Engineer: The target is a bacterial PTS EIIA type-4 domain-containing protein: MTRALLITHGDLAQGLLSAATQIVGPITDVDCLSNRGLSRDELVLRIGEWLDRDEDPVLLLVDFPGSSCHISSSIALRTRPGRAPLLCGVNLMMLVGLVNKRHELSGDELSQACLESARRSLQCKETSA

The starting nanobody, numbered sequentially along its chain: QVQLQESGGGLVQAGGSLRLSCAASGRTISTFAMGWFRQAPGKEREFVAAINWNGGITYDADSVKGRFAISRDNAKNTVYLQMNSLKPEDTAVYYCAANPYGSISIRPSSYDYWGQGTQVTVSS

Analyst: Every structure and outcome here is a computed prediction, and no binding has been measured.

Engineer: What happens with Tyr101 to Leu plus Ile104 to Thr, in the binder's CDR3?

Analyst: Together they are predicted to be severely damaging, leaving no reliable placement. In the parent, Tyr101 rests against target Asp31, Leu33, Trp50 and Arg53, and Ile104 against Thr28. Either change could be responsible.

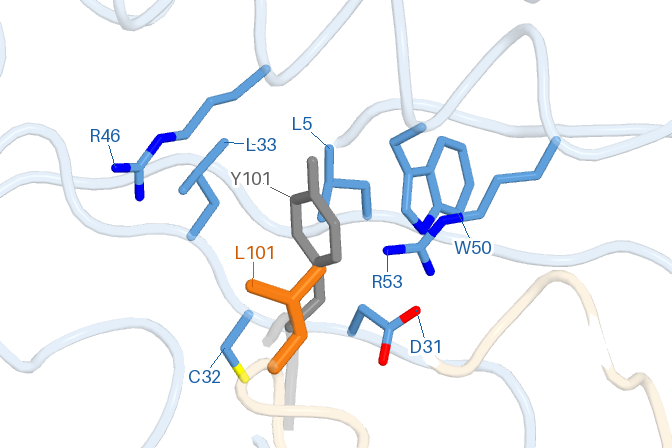
Tyr101 to Leu near target Leu33, Trp50 and Arg53, with the old side chain gray, the new orange and target residues blue. In every panel, a dashed line is a polar contact in that particular model; some don't hold up in repeat predictions, and the text doesn't count them.

Engineer: And Ser110 to Asp, also in CDR3?

Analyst: That is computed to be highly unfavorable. Ser110 hydrogen-bonds through its backbone to target Arg53, whereas the variant cannot be confidently positioned. Nearby target Asp29 and Asp54 may repel the added negative charge.

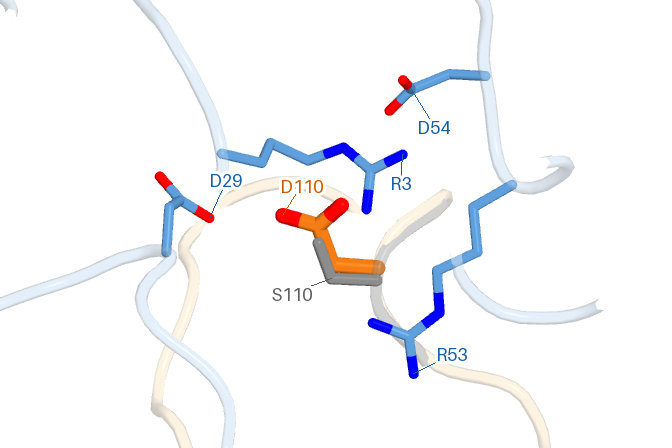
Ser110 to Asp, overlaid on the parent's pose, with target Asp29, Arg53 and Asp54.

Engineer: What about the uncharged counterpart, Ser110 to Asn?

Analyst: Predicted affinity is lower. Asn keeps the backbone bond to target Arg53 and adds a hydrogen bond to Asp29, so the contacts don't explain the loss. Its bulk may fit poorly.

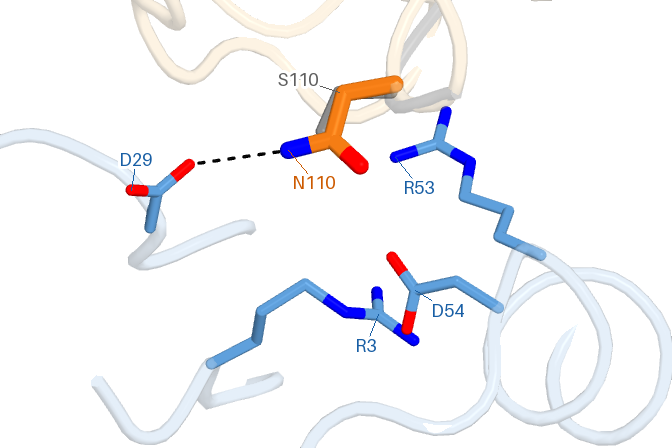
Ser110 to Asn with target Asp29, Arg53 and Asp54.

Engineer: And Ser110 to Gly?

Analyst: It is predicted to be neutral, so the parent stays. The backbone bond to target Arg53 persists, suggesting that the serine hydroxyl is dispensable.

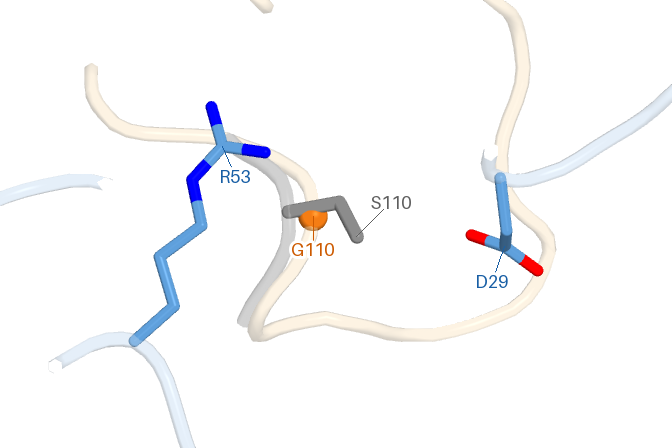
Ser110 to Gly with target Asp29 and Arg53.

Engineer: How does Ser105 to Pro fare in the same loop?

Analyst: The change is predicted to be very harmful, and the binding pose becomes uncertain. Ser105 hydrogen-bonds to target Asp29. Proline has no hydrogen-bond donor and restricts the backbone, and either could matter.

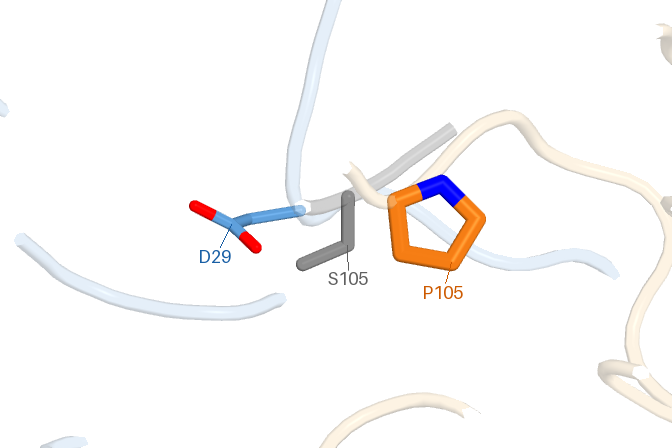
Ser105 to Pro with target Asp29.

Engineer: What about Asn99 to Thr, early in CDR3?

Analyst: It is predicted to be strongly deleterious, with no dependable arrangement of the complex. Asn99's amide can both donate and accept hydrogen bonds, and it links target Asp31 and Arg53. Shorter, branched threonine probably cannot span them.

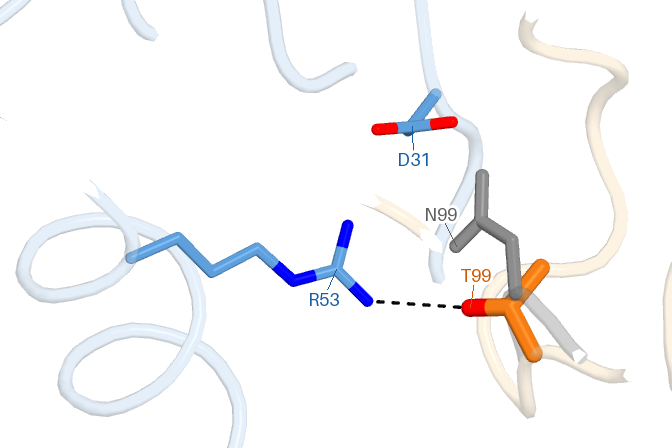
Asn99 to Thr with target Asp31 and Arg53.

Engineer: And Tyr101 to Met on its own?

Analyst: Predicted affinity is far lower, and the docking is unresolved. Besides packing, Tyr101 hydrogen-bonds to the backbone of target Arg46 and pairs its own backbone with Cys32. Methionine, like leucine, lacks the flat ring and hydroxyl that this site seems to need.

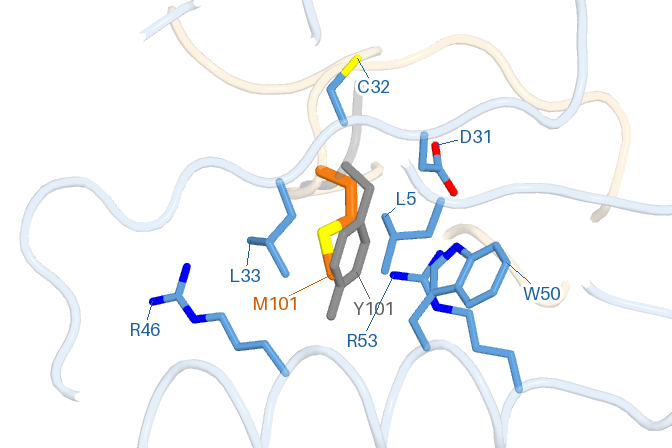
Tyr101 to Met with target Cys32, Leu33, Arg46, Trp50 and Arg53.

Engineer: What does Ser109 to Thr do in CDR3?

Analyst: It is predicted to be tolerated, without displacing the parent. Both residues carry a hydroxyl and hydrogen-bond to target Asp54, and the extra methyl appears to make no difference.

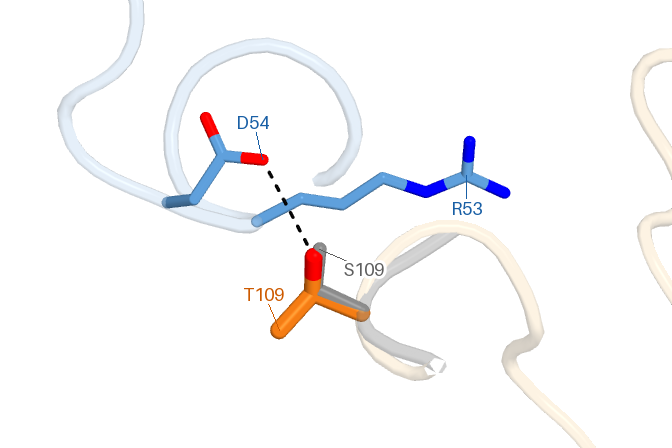
Ser109 to Thr with target Arg53 and Asp54.

Engineer: How about Ile57 to Ser in CDR2, with Ile106 to Pro in CDR3?

Analyst: The pair is predicted to be advantageous and becomes the parent. Ile57 lies against target Thr21 and Pro26, which serine only grazes. Ile106 has no consistent contact, but proline settles on target Thr28. Binder Tyr59 now also meets Thr28, and binder Ile104 reaches target Ile27. Proline may steady the loop, though neither change can be credited separately.

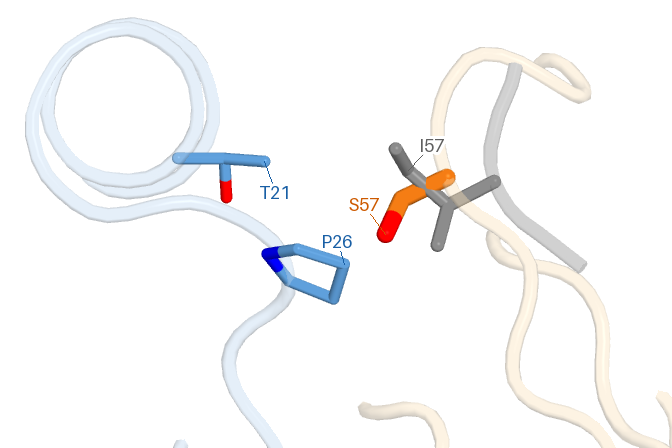
Ile57 to Ser with target Thr21 and Pro26.

Engineer: From that parent, what about Ser110 to Pro?

Analyst: This is computed to be strongly unfavorable. The backbone bond to target Arg53 survives, but binder Ile104 leaves target Ile27, and binder Arg107 loses its hydrogen bond to Met1 and its packing against Asp29. The ring probably distorts the loop.

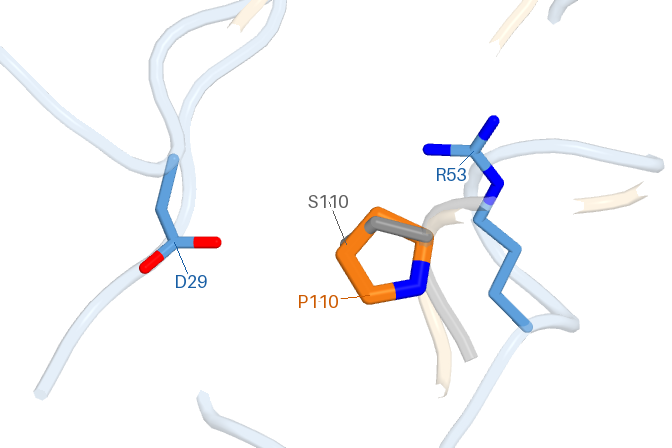
Ser110 to Pro with target Asp29 and Arg53.

Engineer: And Pro100 to Gly together with Arg107 to Ile, both in CDR3?

Analyst: The combination is predicted to be highly damaging, and no trustworthy pose emerges. Pro100 only brushes target Arg53, while Arg107 forms salt bridges with Asp29, Asp54 and Asp56. Isoleucine cannot complement that acidic cluster, but glycine may also loosen the loop, so the blame is unresolved.

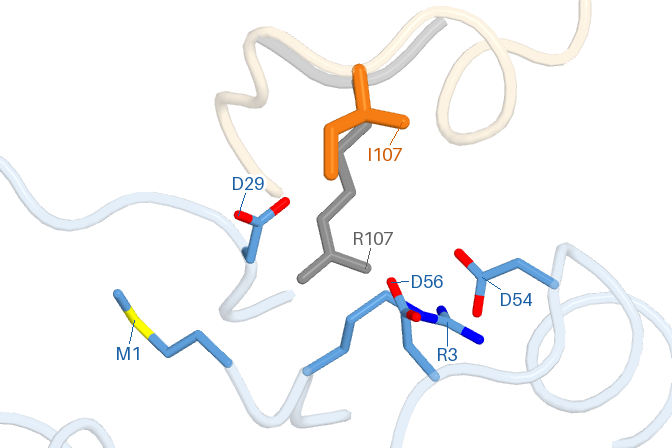
Arg107 to Ile, overlaid on the parent's pose, with target Asp29, Asp54 and Asp56.

Engineer: What happens with Ile104 to Met?

Analyst: Predicted affinity is higher, and this design becomes the parent. Methionine keeps the backbone pairing with target Asp29 but gives up isoleucine's packing against Ile27 and Thr28. The contacts don't account for the gain; perhaps an unbranched side chain lets the backbone sit more comfortably.

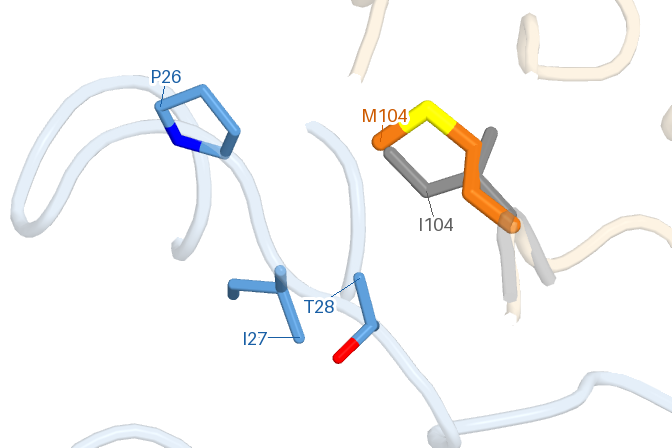
Ile104 to Met with target Pro26, Ile27 and Thr28.

Engineer: And Thr31 to Arg, in the binder's CDR1?

Analyst: It is predicted to be neutral and is not kept. Threonine scarcely reaches target Gln14, whereas arginine hydrogen-bonds to it and forms a salt bridge with Asp11. It also approaches target Arg36, and that repulsion may cancel the benefit.

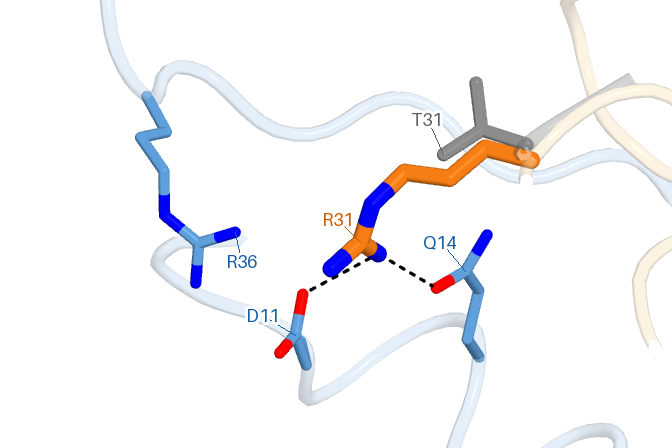
Thr31 to Arg with target Asp11, Gln14 and Arg36.

Engineer: What about Ser103 to Gly, back in CDR3?

Analyst: The change is predicted to be beneficial and is carried forward. Serine hydrogen-bonds to the backbone of target Asp29 and Val30 and nestles against Val30 and Asp31. Glycine retains only the backbone bond to Asp31. Lost contacts don't explain a gain, but glycine's conformational freedom may ease the fit along the target's strand.

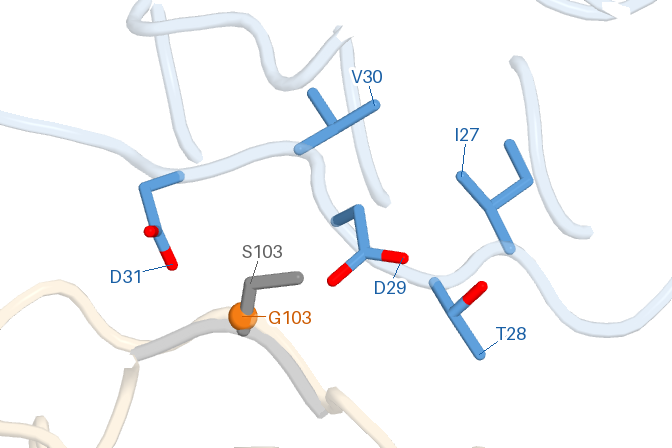
Ser103 to Gly with target Asp29, Val30 and Asp31.

Engineer: And Ser109 to Asn?

Analyst: It is predicted to be harmless but no improvement, so the parent stands. Serine's hydrogen bond to target Asp54 disappears, and asparagine merely skims Arg53 and Asp54. Since serine, threonine and asparagine fare alike, that bond probably contributes little.

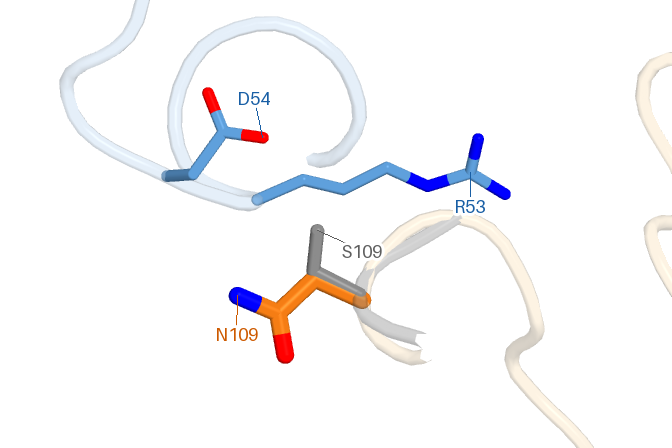
Ser109 to Asn with target Arg53 and Asp54.

Engineer: Which design comes out best overall?

Analyst: The one carrying Ile57 to Ser, Ser103 to Gly, Ile104 to Met and Ile106 to Pro. Its predicted affinity is far higher than the starting design's, and its interface is confidently modelled.

Its sequence: QVQLQESGGGLVQAGGSLRLSCAASGRTISTFAMGWFRQAPGKEREFVAAINWNGGSTYDADSVKGRFAISRDNAKNTVYLQMNSLKPEDTAVYYCAANPYGGMSPRPSSYDYWGQGTQVTVSS

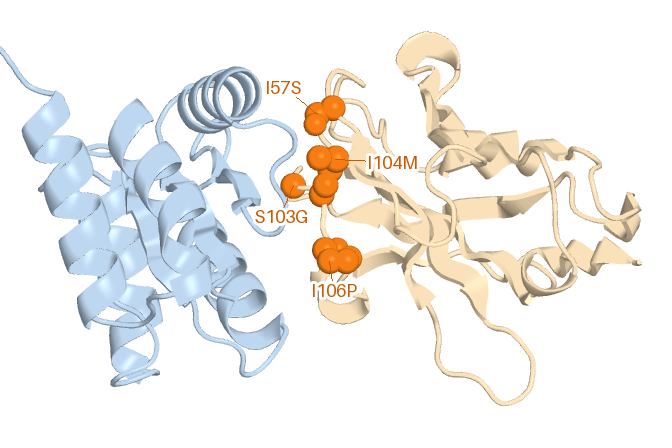
The final complex, with the target pale blue, the binder pale orange and side chains differing from the start as orange spheres.

Engineer: So what does this target want from a binder?

Analyst: The predictions favor a CDR3 whose backbone bonds to the target's Asp29 to Cys32 stretch, with glycine at binder position 103 and methionine at 104. They favor aromatic Tyr101 against target Leu33, Trp50 and Arg53, an amide at 99 linking Asp31 and Arg53, and serine at 105 facing Asp29.

Binder Arg107 complements the target's acidic cluster, although its contribution is never isolated, and Pro106 is favored only as a pair with Ser57. Binder Trp53 against target Gln14, Leu17 and Ser18, and binder Asp112 paired with target Arg53, remain throughout but are untested.

Position 109 accepts several small polar residues, while 110 prefers serine or glycine. The predictions argue against Asp or Asn at 110, proline at 105 or 110, trading away the ring at 101, and assuming that extra contacts make a better design.